# Tuning a nanobody against the Act minimal PKS acyl carrier protein

The target was the acyl carrier protein of the Act minimal polyketide synthase (PKS) from actinomycetes: MSTLDMPRLKEIMRATADEDTDVDWEGDLLDQPFTDMGFDSLAVLEIATSIQQRFGLVMPDEVVAELTTPRSVIDYVNAHRPATA

The starting binder was a nanobody (VHH), numbered here sequentially rather than by an antibody scheme: QVQLQESGGGLVQAGGSLRLSCKASGIISRISLMTWYRQAPGKERELVALIFDNGNKFTVDSVKGRFTISRDNVQNTVYLEMNNLKPEDTAVYYCNAYTSDDNENYWGQGTQVTVSS

The site was a mostly helical surface running from target Pro60 to Arg81. It offered acidic side chains (Glu62, Glu66, Asp75), basic ones (Arg71, Arg81), and nonpolar or ring-bearing ones (Val63, Leu67, Tyr76, Ala79, His80). The nanobody's CDR2 lay mainly along the Glu62 to Ser72 stretch, while CDR3 covered Asp75 to Arg81.

All structures and binding changes here came from a computer model assessing predicted interfaces, not from measurements. Each variant was built on and compared with the best design so far, called the reference. Mutations always refer to the nanobody.

## 1. Thr99Val/Asn103Asp

Both positions were in CDR3. Thr99 had no stable contact with the target, while Asn103 hydrogen-bonded to target Arg81. The variant's predicted binding outperformed that of the starting design, and it became the reference.

Asp103 formed a salt bridge with Arg81, Val99 stayed out of contact, and binder Leu33 began packing against target Tyr76. Giving an arginine a negatively charged partner of the same size plausibly helped, although the two mutations were not tested separately.

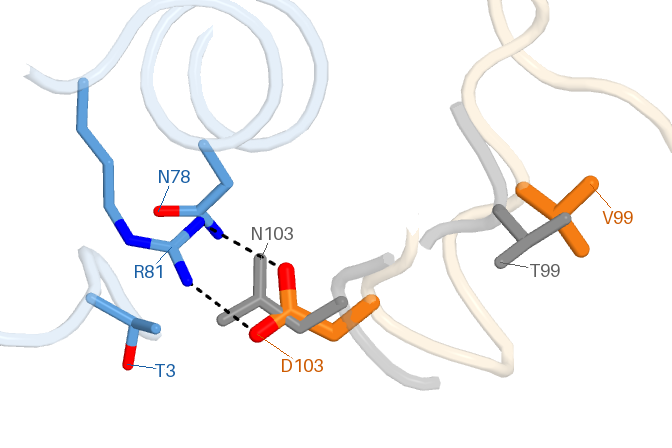
Thr99Val/Asn103Asp near target Thr3, Asn78 and Arg81, with old side chains in gray, new ones in orange and target residues in blue. Dashes in these pictures mark polar contacts in a single prediction; the discussion ignores those that don't recur across predictions.

## 2. Lys57Arg

Lys57 in CDR2 only grazed target Glu66. Seemingly, the variant's computed affinity was about the same as the reference's, so the mutation was not kept.

Arg57 was just as peripheral. Exchanging one long, positive side chain for another probably mattered little at the rim.

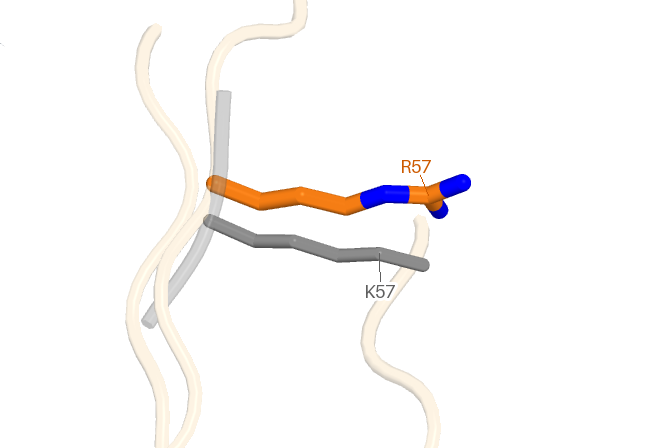
Lys57Arg, with no target residue close enough to be drawn.

## 3. Tyr98Thr/Asn105Arg

In CDR3, Tyr98 rested against target Asp75, Asn78 and Ala79, and Asn105 hydrogen-bonded to the backbone of Ala79. According to the model, this variant probably bound far worse, and it was dropped.

No reliable pose emerged. Threonine is too short to cover the same helical surface as tyrosine, and arginine would struggle to reproduce asparagine's short-range hydrogen bond. Either could have been responsible.

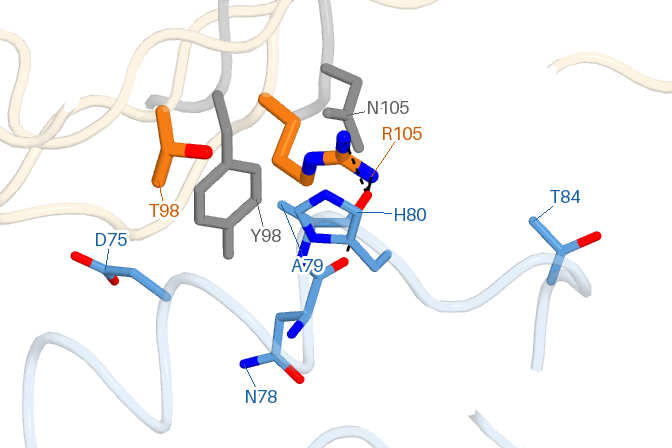
Tyr98Thr/Asn105Arg near target Asp75, Asn78, Ala79 and His80.

## 4. Arg30Phe/Leu33Ile/Phe58Trp/Asp103Trp

In CDR1, Arg30 sat near the similarly charged target Arg71, and Leu33 touched Tyr76. Phe58 in CDR2 lay against Glu62 and Val63, and Asp103 paired with Arg81. Against the reference, the variant likely lost on predicted binding and was set aside.

The pose shifted. Phe30 made no lasting contact, Ile33 met target Asp75, Tyr76 and His80, Trp58 extended to Pro60, and Trp103 traded the salt bridge for packing on Ile74. Target His80 lost its hydrogen bond to binder Tyr37 but picked up Thr35 and Leu47, while binder Phe52 left Ser72 and Tyr76 for Glu66. The new contacts apparently did not repay those lost.

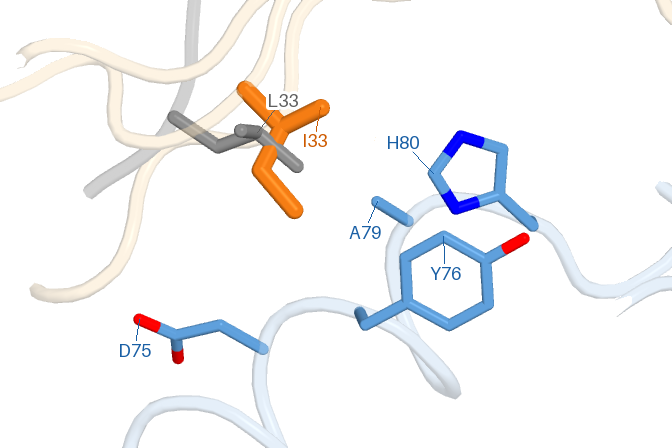
Leu33Ile near target Asp75, Tyr76, Ala79 and His80.

## 5. Ser32Pro/Lys57Gln/Tyr98Asn/Asn105Gly

Ser32 in CDR1 touched target Asp75, and Lys57 brushed Glu66. Tyr98 and Asn105 held the surface around Ala79. The variant's predicted binding fell far short of the reference's, so it went no further.

The model could not place it with confidence. As in variant 3, positions 98 and 105 had both changed, removing an aromatic ring and a hydrogen-bonding side chain. Proline may also have distorted CDR1.

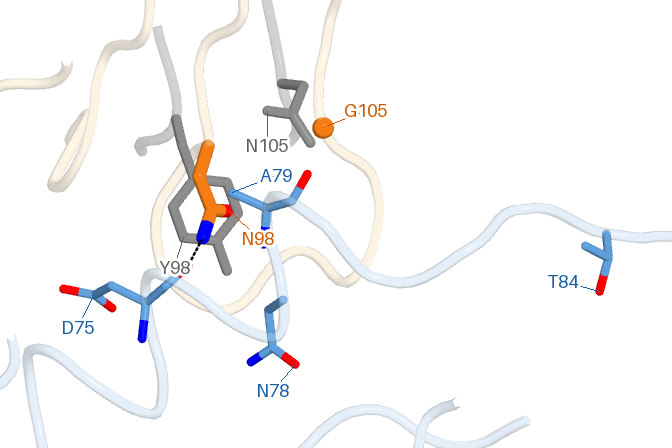
Tyr98Asn and Asn105Gly near target Asp75, Asn78 and Ala79.

## 6. Arg30Tyr/Asn54Ser/Tyr98Asn/Asp103Leu

Arg30 lay near target Arg71, and Asn54 in CDR2 was at the edge of Thr68. Tyr98 covered the Asp75 to Ala79 patch, and Asp103 paired with Arg81. The variant's modelled affinity appeared far lower, and the reference stood.

There was no trustworthy pose, even with Asn105 intact. Any relief of repulsion at position 30 was presumably outweighed by losing the ring, the acidic side chain or both.

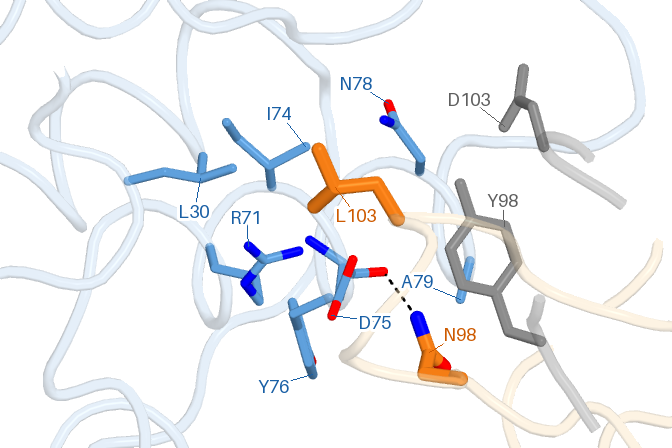
Tyr98Asn and Asp103Leu near target Arg71, Asp75, Asn78 and Ala79.

## 7. Phe58Met/Tyr98Phe/Ser100Leu/Asp103Asn

Phe58 contacted target Glu62 and Val63. In CDR3, Tyr98 lay on the Asp75 to Ala79 patch, Ser100 skimmed Asp75, and Asp103 held Arg81. The prediction was that this variant probably bound far worse, and it was discarded.

Its placement was uncertain. Asn103 had supported a pose in the starting design, so that reversal alone seemed an insufficient explanation. Losing the ring at 58, losing the hydroxyl at 98, or putting leucine beside a target carboxylate could each have contributed.

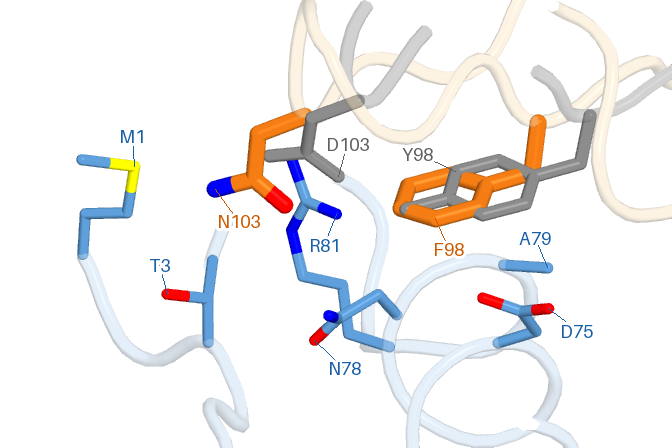
Tyr98Phe and Asp103Asn near target Asp75, Asn78, Ala79 and Arg81.

## 8. Phe58Tyr/Tyr98Glu

These aromatics sat at opposite ends of the site, Phe58 on target Glu62 and Val63, and Tyr98 on Asp75, Asn78 and Ala79. Against the reference, the pair likely lost by a wide margin on computed binding and was not retained.

No dependable complex was predicted. Tyr58 added only a hydroxyl, whereas Glu98 replaced a ring with a negative charge near target Asp75, making it the likelier cause.

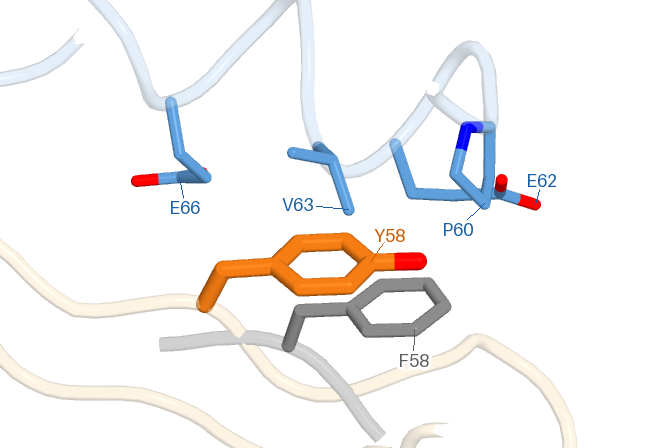
Phe58Tyr near target Pro60, Glu62, Val63 and Glu66.

## 9. Phe58Tyr

Here Phe58, the ring against target Glu62 and Val63, was changed alone. The variant's predicted binding paralleled that of the reference, which stayed in place.

Tyr58 packed against the same residues, so the hydroxyl seemed to be tolerated without adding much. This pointed to Glu98 as the problem in variant 8.

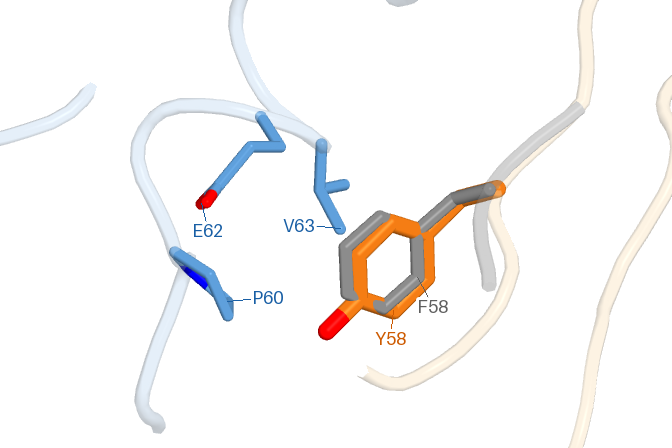
Phe58Tyr near target Pro60, Glu62 and Val63.

## 10. Tyr98Arg

This single mutation replaced the ring lying against target Asp75, Asn78 and Ala79. Seemingly, the variant's predicted affinity was far lower, and Tyr98 was retained.

The model found no convincing pose. Arginine might have complemented Asp75, yet it fared as poorly as the glutamate variant. With both charges disfavored, the likely requirement was a broad, flat side chain against the helix.

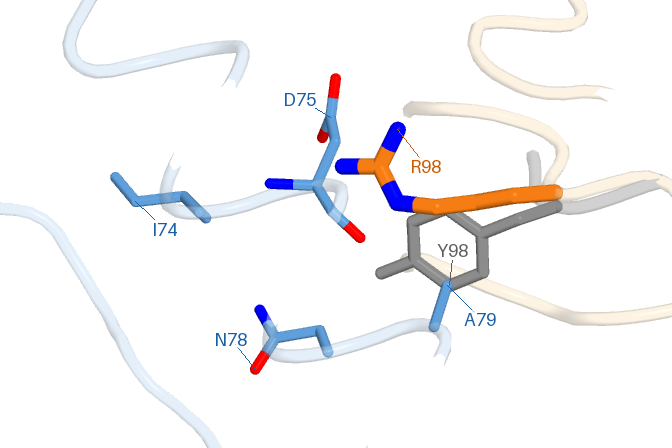
Tyr98Arg, superimposed on the reference pose, near target Ile74, Asp75, Asn78 and Ala79.

## 11. Arg30Lys/Phe52Leu/Asn56Phe/Tyr98Phe

Arg30 was near target Arg71, and Tyr98 occupied its helical patch. In CDR2, Phe52 nestled against Leu67, Ser72 and Tyr76, while Asn56 hydrogen-bonded to the Glu66 backbone. In the model, the variant probably bound worse, and it was left behind.

Phe98 kept tyrosine's packing partners, supporting the idea that a ring suited this spot. Lys30 had no stable contact, Leu52 touched only Glu66, and Phe56 exchanged its hydrogen bond for packing on Glu62, Val63 and Glu66.

Elsewhere, binder Leu33 reached Ala79 and His80, Asn54 hydrogen-bonded to Glu66, and Asp61 no longer sat near the like-charged Glu62. However, binder Tyr37 lost its bond to His80, and Asp103 lost its bridge to Arg81. Those losses and the altered CDR2 contacts plausibly explained the decline.

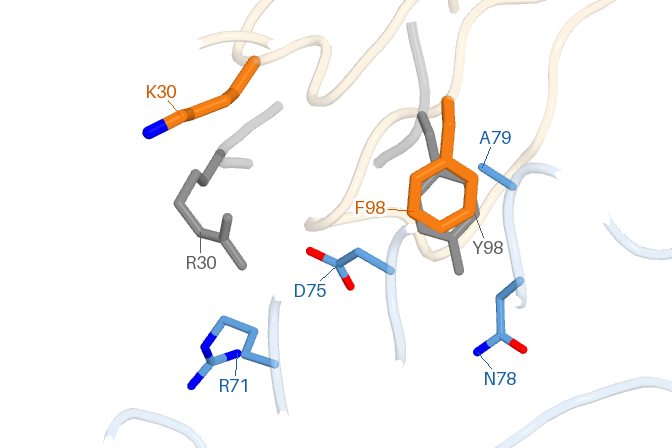
Tyr98Phe and Arg30Lys near target Arg71, Asp75, Asn78 and Ala79.

## 12. Thr35Gln/Lys57Arg/Phe58Tyr/Ser100Arg

Thr35 in CDR1 had no consistent target contact. Lys57 grazed target Glu66, Phe58 lay on Glu62 and Val63, and Ser100 only just reached Asp75. Against the reference, this variant likely won on predicted binding, and all four mutations were carried forward.

The longer Gln35 hydrogen-bonded to target His80. Arg100 formed a salt bridge with Asp75 and packed against Arg71, despite their shared charge. Arg57 and Tyr58 kept the old contacts. There were possible costs, as binder Asp53 came near Asp75 and Leu33 left Tyr76.

Because the mutations at 57 and 58 had each been neutral alone, the gain probably came from Gln35, Arg100 or both reaching new polar partners.

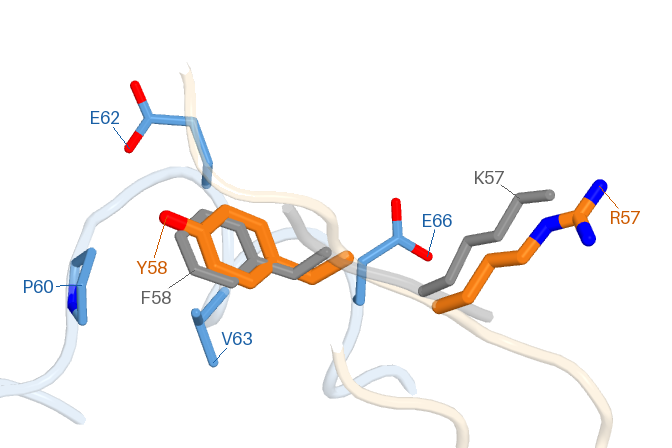
Phe58Tyr and Lys57Arg near target Pro60, Glu62, Val63 and Glu66.

## 13. Ser32Ala

Ser32 sat against target Asp75. The variant's computed binding outperformed the reference's, and it became the new reference.

Ala32 touched the same residue, so the contacts did not explain the gain. One possibility was that serine's hydroxyl had been partly buried without a good hydrogen-bond partner.

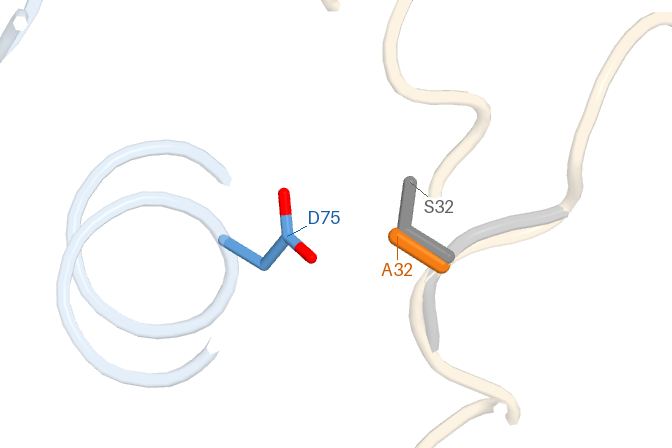
Ser32Ala beside target Asp75.

## 14. Leu50Trp/Asn54Asp/Arg100Phe/Asp103Gly

In CDR2, Leu50 packed against target Tyr76 and Asn54 skimmed Thr68. Arg100 lay against Arg71 and bridged to Asp75, while Asp103 bridged to Arg81. The variant's predicted affinity appeared far lower, and it was rejected.

No credible pose remained. Both salt-bridging side chains were gone, tryptophan may have crowded Tyr76, and Asp54 added negative charge near an acidic surface. Their separate effects could not be told apart.

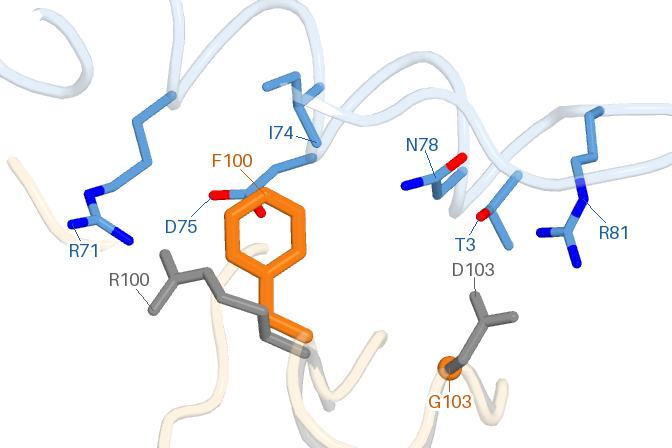
Arg100Phe and Asp103Gly, superimposed on the reference pose, near target Arg71, Asp75 and Arg81.

## 15. Asn105Tyr

Asn105 hydrogen-bonded to the backbone of target Ala79. By the model's estimate, this variant probably bound far worse, so the asparagine stayed.

Tyr105 made only glancing contact with target Asn78, Ala79 and Arg81, and the hydrogen bond was gone. A compact amide seemed to suit the exposed backbone at this helix end much better than a bulky ring. That also fitted variants 3 and 5, where arginine and glycine had replaced it alongside other mutations.

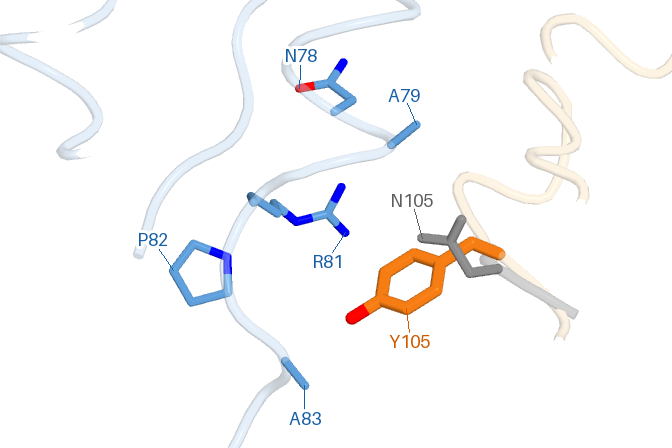
Asn105Tyr near target Asn78, Ala79, Arg81, Pro82 and Ala83.

## 16. Phe52Trp/Arg57His/Tyr58Asn/Arg100Asp

Phe52 contacted target Leu67, Ser72 and Tyr76, Arg57 brushed Glu66, and Tyr58 covered Glu62 and Val63. Arg100 engaged Arg71 and Asp75. Against the reference, the variant likely lost heavily on modelled binding and was not adopted.

Its pose could not be established. Asp100 would turn attraction to Asp75 into repulsion, Asn58 removed a packing ring, and Trp52 may have been too large. None of these was isolated.

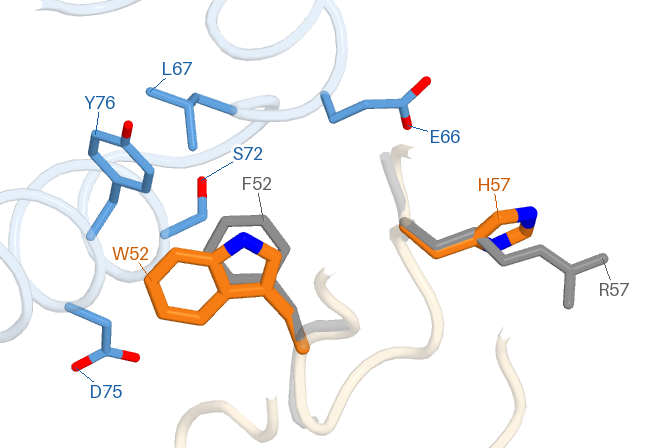
Phe52Trp and Arg57His, superimposed on the reference pose, near target Glu66, Leu67, Ser72 and Tyr76.

## 17. Asp101Glu

Asp101 in CDR3 had no persistent target contact. The variant's predicted binding matched that of the reference, which was kept.

Glu101 found no partner either. Lengthening a side chain outside the interface, with its charge unchanged, presumably gave the target nothing new.

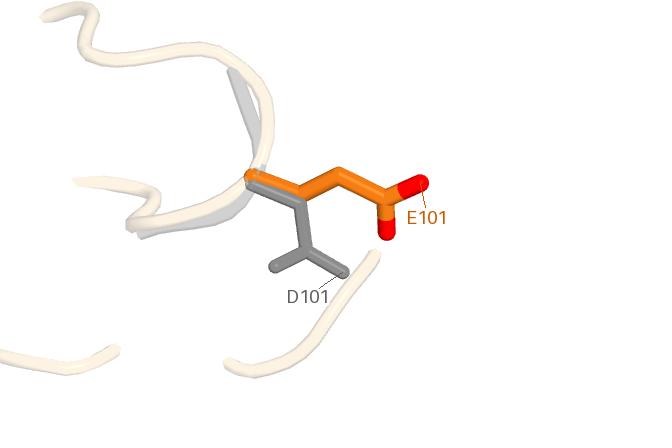
Asp101Glu, with no target residue near enough to be drawn.

## What the predictions favored for this target

The best design was variant 13, carrying Ser32Ala/Thr35Gln/Lys57Arg/Phe58Tyr/Thr99Val/Ser100Arg/Asn103Asp. It had a confidently modelled interface and was predicted to bind far better than the starting nanobody.

Its sequence was: QVQLQESGGGLVQAGGSLRLSCKASGIISRIALMQWYRQAPGKERELVALIFDNGNRYTVDSVKGRFTISRDNVQNTVYLEMNNLKPEDTAVYYCNAYVRDDDENYWGQGTQVTVSS

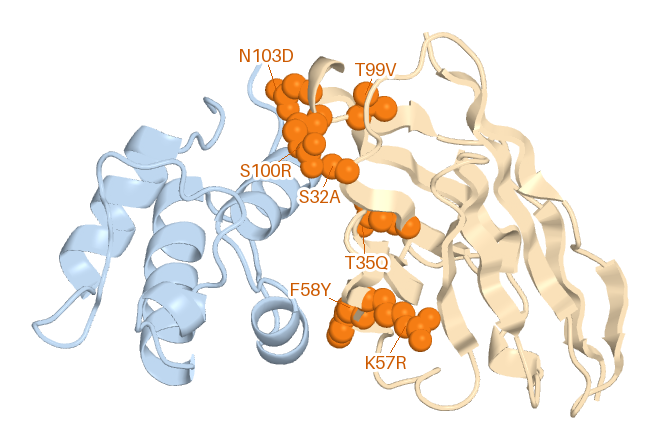
The whole final complex, with the target in pale blue, the binder in pale orange and side chains differing from the start as orange spheres.

The clearest predicted preferences lay around target Asn78 and Ala79: tyrosine at binder position 98 for packing, and asparagine at 105 for a backbone hydrogen bond. Single substitutions at either were very costly. Nearby, the predictions favored a small alanine at 32 against target Asp75.

They also favored matched polar partners, with binder Arg100 facing Asp75, Asp103 facing Arg81 and Gln35 reaching His80, although each arrived with other mutations. In CDR2, the best design kept Leu50 and Phe52 against target Tyr76, Asn56 bonded to the Glu66 backbone and Thr68, and a ring at 58 over Glu62 and Val63, where phenylalanine and tyrosine served about equally.

Conservative swaps at 57 and 101 made little predicted difference. The changes to avoid, by these predictions, were small or charged residues at 98, bulk at 105, and combinations that gave up the salt bridges, even in exchange for more hydrophobic packing.